User: Here are the target, a bacterial HPt domain-containing protein, and the starting nanobody.

Target: MGQIWTIDDLADRGFVVEDGLEMCAGDEELYLEVLEEALAEGEEKIPLLRRLYEQKDYEGYLVEVHGLKNAMRSIGANHLSEAAKIQEFAVKEQTYEKIDENVEALLLEYQDVVDTLKELFRS

Nanobody: EVQLVESGGGLVQAGESLRLSCAASGSTFGIRVMGWYRQPPGKQREGVAAINSLGRTLYAESVKGRFAISKANAKNTVYLQMNSLRPEDTAVYYCKVAIGLVNYWGQGTQVTVSS

Co-folded model of the target and the binder:
């Protein structure tokens, strides 16, 4: 897997960079700011999501996966956004087995996104 | 279609160890996550451990420090090393493989820990 030096390199990790840039009206500096905010948010939200799930606080969990869906879509992390959308719908439909079956994969993918962003901003 | 073959379950005494394995075969391209779940008697199935294609791991709090998940990429095989087993670890253990957003499940293997 190649190293991440620029926003274009994010495509190697499954980001749809064109979608993220479009959300920023093509402004690369703004996109970098949004990516950096997503990194900081992810470092806090991953442990929060884990805690909410373990406590079965589905009302809080819903708020956080709803936010995750939107935040990941805004930066082009579309697979994680879709995974969060599935979790959001599972809470609303009270299909808790769907939540249980997929929360670990969601958390692992979210950590991968955070680590990819760490690579981008460390270099 | 993905086929999952689990092995390594059995009856042990508390404090002993077991190693589970799960081999994935068939259409295994694009596996993103492999993991272990368990269903204790009379309870809902719960997550135990997961590992992704980059080797990142996640554990249920109740098994941290006692269980270790690992994988052999060339074999599409995931392992669960279960140490310091307790009677409450008694359950049917299921292997899960995620390809994209679709989950595939094994048939389960019984682990019974006597006191």
């Amino acid at each position: 897997m190649g190293q991440i030096w620029t926003i274009d390199d994010l495509a190697d990790r499954g980001f749809v960079v064109e979608d993220g840039l479009e959300m920023c009206a093509g402004d690369e500096e703004l996109y970098l700011e949004v990516l950096e905010e997503a990194l900081a948010e992810g470092e806090e939200k991953i442990p929060l999501l884990r805690r909410l799930y373990e406590q079965k606080d589905y009302e809080g969990y819903l708020v956080e996966v709803h936010g995750l869906k939107n935040a990941m879509r805004s930066i082009g992390a579309n697979h994680l956004s879709e995974a969060a959308k599935i979790q959001e719908f599972a809470v609303k439909e009270q299909t808790y087995e769907k939540i249980d079956e997929n929360v670990e994969a969601l958390l692992l993918e979210y950590q991968d996104v955070v680590d990819t962003l760490k690579e981008l901003f460390r270099s | 279609e993905v086929q999952l073959v689990e092995s390594g379950g059995g009856l042990v005494q508390a404090g002993e160890s077991l190693r589970l394995s799960c081999a994935a075969s068939g259409s295994t391209f694009g596996i993103r996550v492999m993991g272990w779940y368990r269903q204790p008697p009379g309870k809902q199935r719960e997550g135990v451990a997961a590992i992704n294609s980059l080797g990142r791991t996640l554990y249920a709090e109740s098994v941290k420090g006692r269980f270790a998940i690992s994988k052999a990429n060339a074999k599409n095989t995931v392992y669960l090393q279960m140490n310091s087993l307790r009677p409450e670890d008694t359950a049917v253990y299921y292997c899960k493989v995620a390809i994209g957003l679709v989950n595939y499940w094994g048939q389960g293997t019984q682990v019974t820990v006597s006191s």

Where do they meet?

Expert: On a helical surface of the target, including H79 to I86 and the acid-rich stretch from E97 to D115. Numbering runs sequentially along each chain, not by an antibody scheme. All structures and binding effects here are computed, not measured.

User: Each trial modifies the baseline, the best design so far. The binder's R56, in CDR2, lies against target L108 and Q111 and forms salt bridges with D112 and D115. What does R56N do?

Expert: The variant is predicted to bind far more weakly, with no reliable placement on the target. A short, neutral amide probably cannot replace the charge pairing.

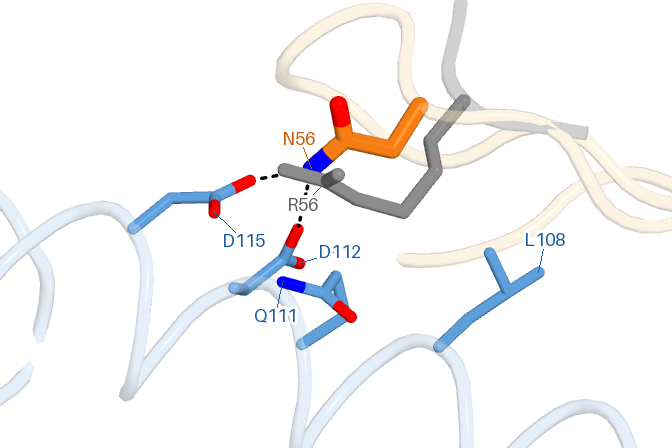
R56N near target L108, Q111, D112 and D115, with the old side chain gray, the new one orange and target residues blue. Dashes in these pictures mark polar contacts in a single prediction; some don't hold up in repeat predictions, and the text doesn't count them.

User: Also in CDR2, L54 rests on target M1. What about L54N?

Expert: The modelled interface improves, making this the baseline. N54 hydrogen-bonds to target D112, so a polar group seems better suited to this acidic neighborhood.

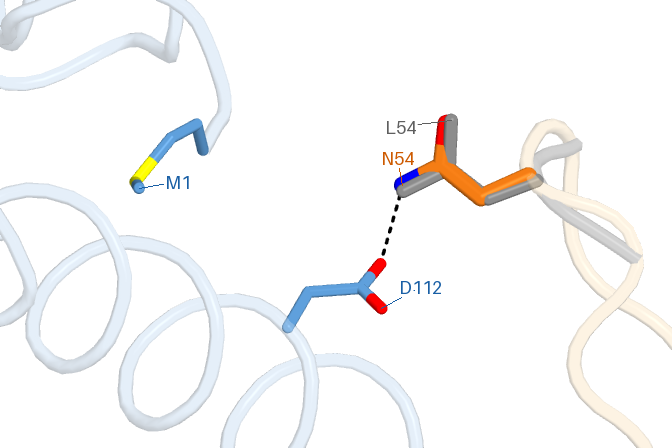
L54N with target M1 and D112.

User: In CDR1, R32 touches target H79 and pairs with E109. What if R32H comes with N54Q, at the residue bonding to D112?

Expert: Predicted binding is worse. H32 only grazes H79, and Q54 only grazes D112. Losing the salt bridge, the hydrogen bond or both could be responsible.

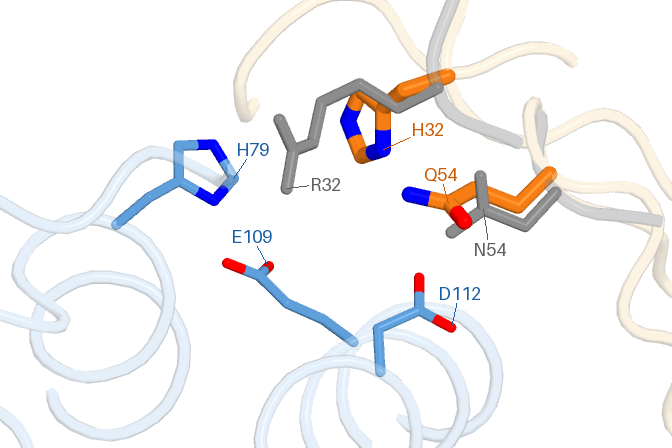
R32H and N54Q with target H79, E109 and D112.

User: CDR2's L58 contacts target E104 and L108, while CDR3's K96 hydrogen-bonds to the backbone of target E101. How do L58V and K96F fare together?

Expert: The modelled interface deteriorates sharply, leaving no credible pose. Valine has less reach and phenylalanine cannot donate that bond, but their effects cannot be separated.

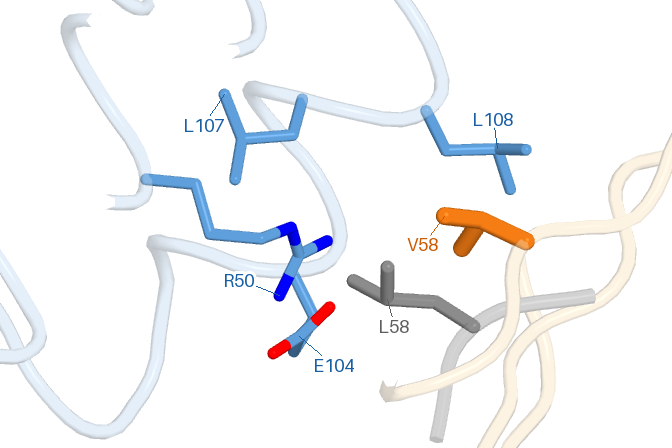
L58V with target R50, E104, L107 and L108.

User: N103, in CDR3, hydrogen-bonds to target N102. And N103R?

Expert: It is predicted to bind much worse, and no dependable complex emerges. Despite the target's acidity, arginine may be too long for this spot.

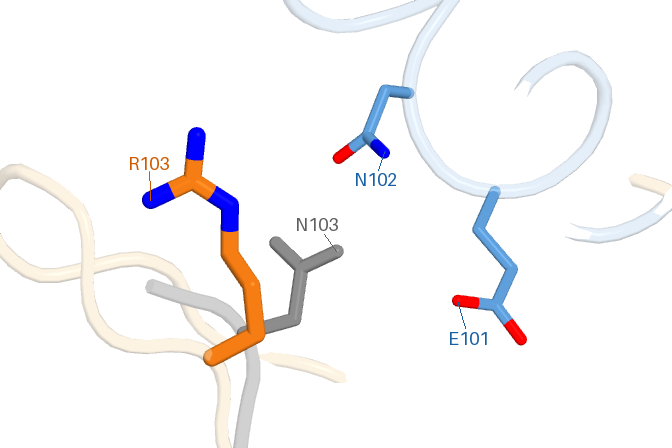
N103R laid onto the earlier design's pose, with target E101 and N102.

User: A98, also in CDR3, has no consistent contact with the target. What happens with A98Q?

Expert: This design is predicted to bind more tightly and becomes the baseline. Q98 brushes target N102 and A105. It may fill spare room, though such light contacts hardly explain the gain.

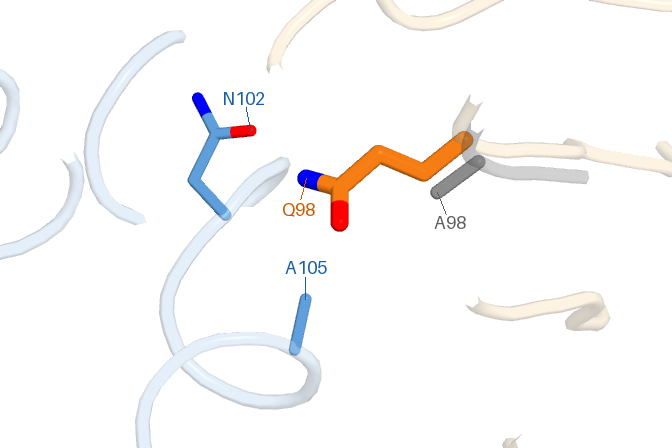
A98Q with target N102 and A105.

User: The binder's A50, in CDR2, lightly touches target E104 and L108. What does A50K do?

Expert: Predicted binding becomes far weaker, without a convincing pose. Lysine probably forces a charge into a sheltered space beside L108.

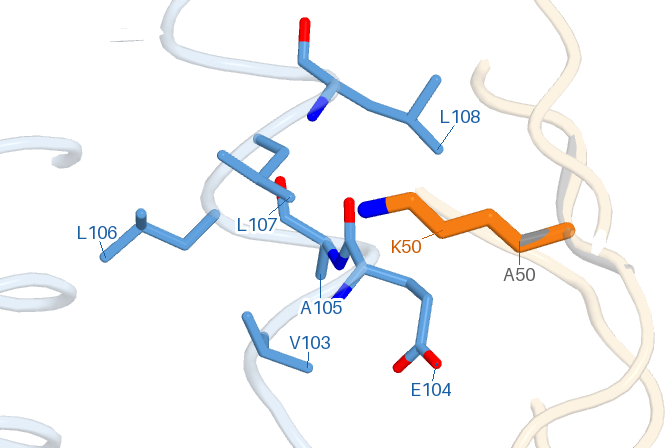
A50K laid onto the earlier design's pose, with target residues V103 through L108.

User: R56 pairs with target D112 and D115, and nearby Y59 makes a backbone hydrogen bond to target R50. What about R56K with Y59M?

Expert: Predicted binding is about the same, so the baseline stays. K56 keeps the salt bridges but leaves target L108, which binder N52 now touches. M59 retains the backbone bond. Positive charge at 56 seems more important than arginine's particular shape.

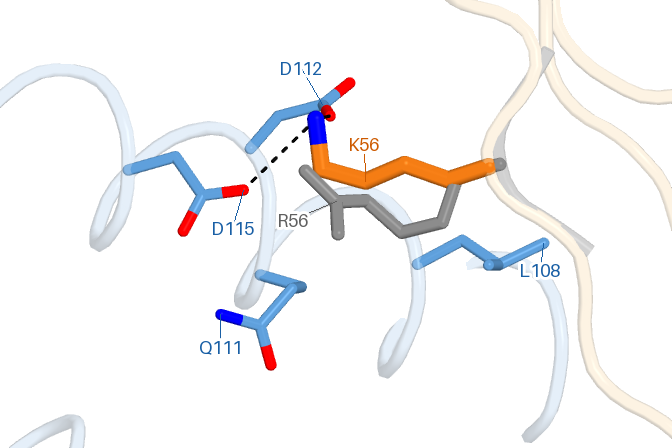
R56K with target L108, Q111, D112 and D115.

User: L58 now sits against target R50, E104 and L108, and CDR3's L101 against H79, E82, A83 and I86. How about L58W with L101F?

Expert: The pair is predicted to bind better, and both substitutions carry forward. W58 lies on R50 and E104 and hydrogen-bonds to E104, while the binder's framework Y37 loses its bond there. F101 covers the same patch as leucine. Binder N52 gains contact with L108, and Q98 bonds to N102. Larger rings may fit these surfaces better, but neither earns the credit alone.

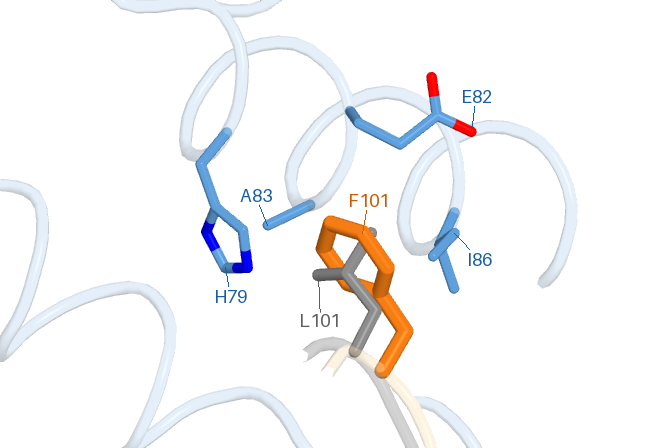
L101F with target H79, E82, A83 and I86.

User: The binder's A50 now just skims target L108. What does A50L do?

Expert: The modelled interface is about as good, and alanine stays. L50 nestles against target E104, A105 and L108, and W58 reaches L108 while N52 loses it, perhaps an even trade. Since leucine fits, lysine's problem is more likely charge than bulk alone.

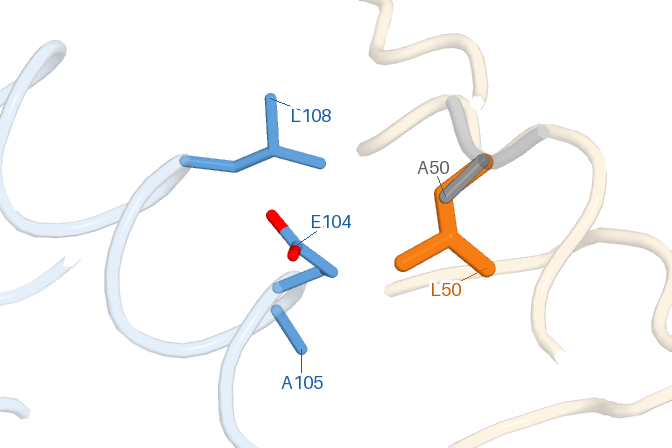
A50L with target E104, A105 and L108.

User: F101 covers target H79, E82, A83 and I86. And F101W?

Expert: Predicted binding hardly changes, so phenylalanine remains. W101 covers the same residues. Elsewhere, binder R56 presses on D112, W58 on L108, and N103 bonds to target E101, with no net benefit. Phenylalanine may already cover the useful surface.

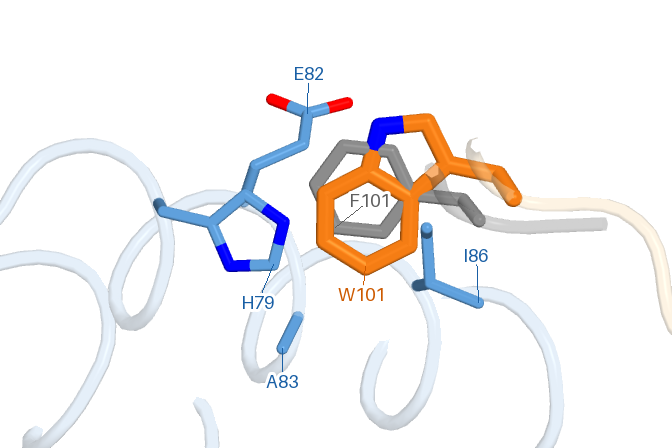
F101W with target H79, E82, A83 and I86.

User: W58 lies on target R50 and E104 and hydrogen-bonds to the latter. What comes of W58F?

Expert: The variant is predicted to bind more weakly. F58 touches R50, E104 and L108 but cannot donate a hydrogen bond. Although binder Y37 regains its bond to E104, tryptophan's ring NH or broader face appears preferable.

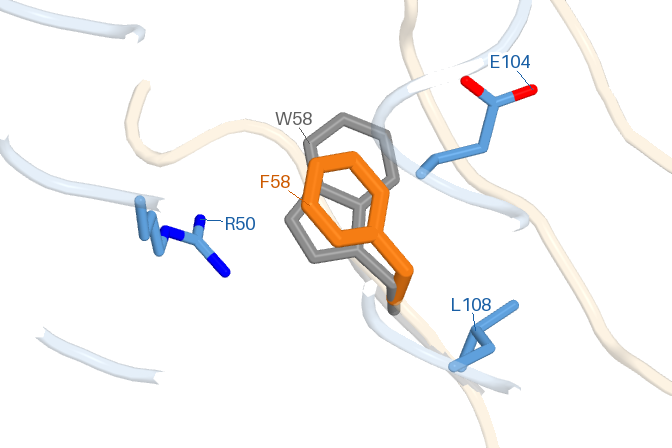
W58F with target R50, E104 and L108.

User: R56 still touches target L108 and Q111 and pairs with D112 and D115. What does R56N do on this baseline?

Expert: The modelled interface deteriorates, though this time a pose survives. N56 hydrogen-bonds to D112 and D115, while binder Y37 takes over the E104 bond from W58, which gains contact with L108. Neutral bonds seem a poor substitute for salt bridges, and the intervening substitutions may cushion the loss.

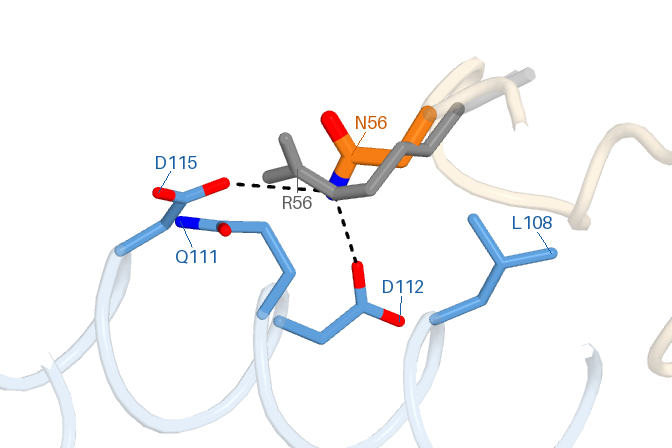
R56N with target L108, Q111, D112 and D115.

User: N52, in CDR2, touches target L108 and hydrogen-bonds to D112. What about N52D?

Expert: Predicted binding is far worse, with no trustworthy arrangement of the chains. Aspartate is similar in size, but lacks the amide donor and probably repels D112.

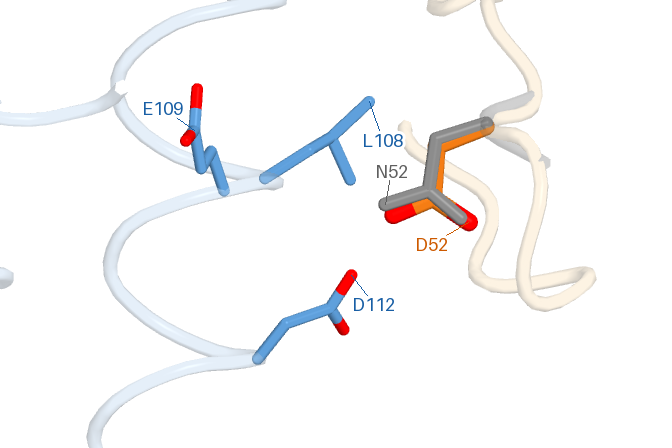
N52D laid onto the earlier design's pose, with target L108, E109 and D112.

User: K96 bonds to the backbone of target E101, and the binder's F101 covers H79, E82, A83 and I86. How do K96R and F101E fare?

Expert: Together they are predicted to bind worse. R96 keeps the backbone bond, and W58 gains contact with L108. The new glutamate bonds to H79 and touches I86 but leaves E82 and A83. An acid on this partly hydrophobic patch beside E82 is the likelier cause, though it is not tested alone.

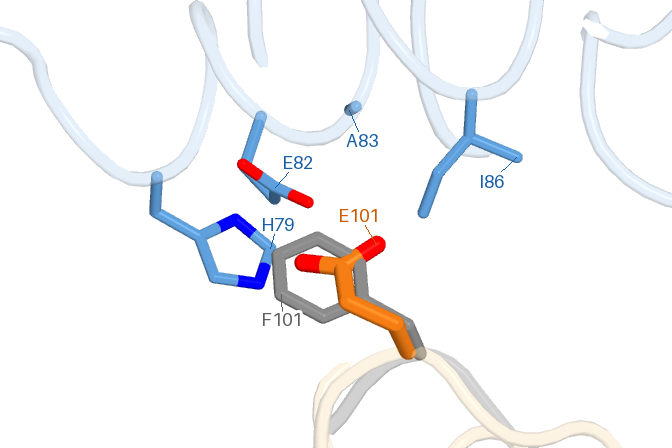
F101E with target H79, E82, A83 and I86.

User: R32 now leans on target H79 and hydrogen-bonds to it. What does R32Q do?

Expert: Predicted binding is essentially unchanged, and arginine stays. Q32 preserves those interactions, and W58 picks up L108. Charge appears dispensable here on this baseline.

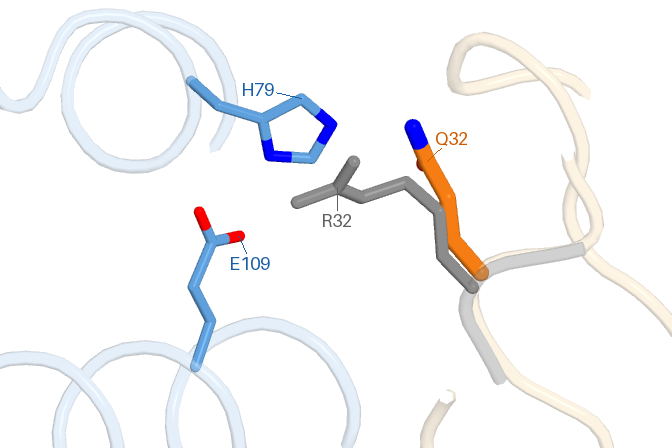
R32Q with target H79 and E109.

User: Back at N52, with its contacts to target L108 and D112, what about N52Y?

Expert: The modelled interface deteriorates badly, yielding no reliable pose. The ring probably crowds the helix and forfeits the amide's bond to D112.

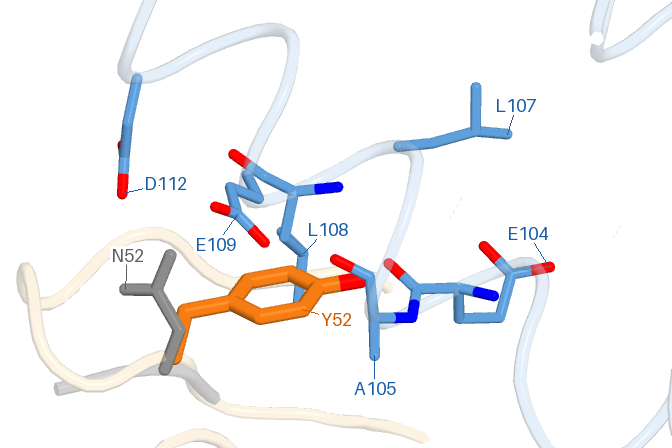
N52Y laid onto the earlier design's pose, with target E104, A105, L107, L108, E109 and D112.

User: R56 pairs with target D112 and D115, and N103 bonds to target N102. What happens with R56Y plus N103H?

Expert: This variant is predicted to bind much more weakly and finds no convincing placement. Tyrosine removes the charge at 56, and histidine may disturb the N102 bond. Either could contribute.

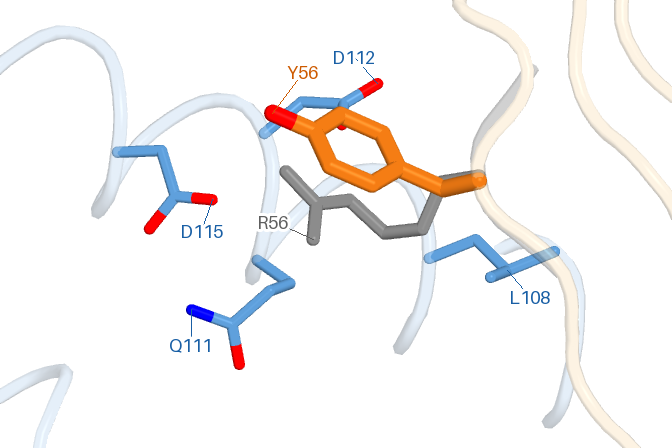
R56Y laid onto the earlier design's pose, with target L108, Q111, D112 and D115.

User: Which design is best overall?

Expert: The one carrying L54N, L58W, A98Q and L101F. It is predicted to bind far better than the start, with a confidently modelled interface.

Sequence: EVQLVESGGGLVQAGESLRLSCAASGSTFGIRVMGWYRQPPGKQREGVAAINSNGRTWYAESVKGRFAISKANAKNTVYLQMNSLRPEDTAVYYCKVQIGFVNYWGQGTQVTVSS

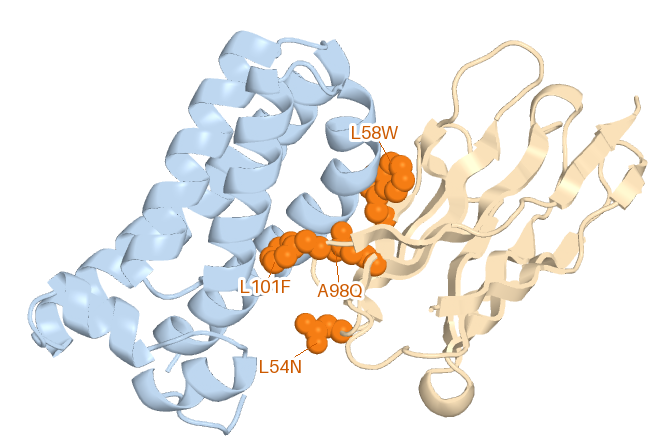
The final complex, target pale blue and binder pale orange, with side chains that differ from the start as orange spheres.

User: What does this target want from a binder?

Expert: Around target D112 and D115, the predictions favor a positive side chain at binder position 56 and small amide donors at 52 and 54. They favor tryptophan at 58, against target R50 and E104, and a hydrophobic ring at 101, over H79, E82, A83 and I86.

Glutamine at 98 and asparagine at 103 suit target N102. Binder K96 and framework Y37, R45 and W105 gather around target E101, though none is tested alone. Position 32 accepts arginine or glutamine against H79, and 50 accepts alanine or leucine.

The predictions argue against removing the charge at 56, placing an acid or bulky ring at 52, and probably placing an acid at 101. They also disfavor lysine at 50 and arginine at 103: even on this acidic surface, a positive charge seems to help only where it fits and reaches a partner.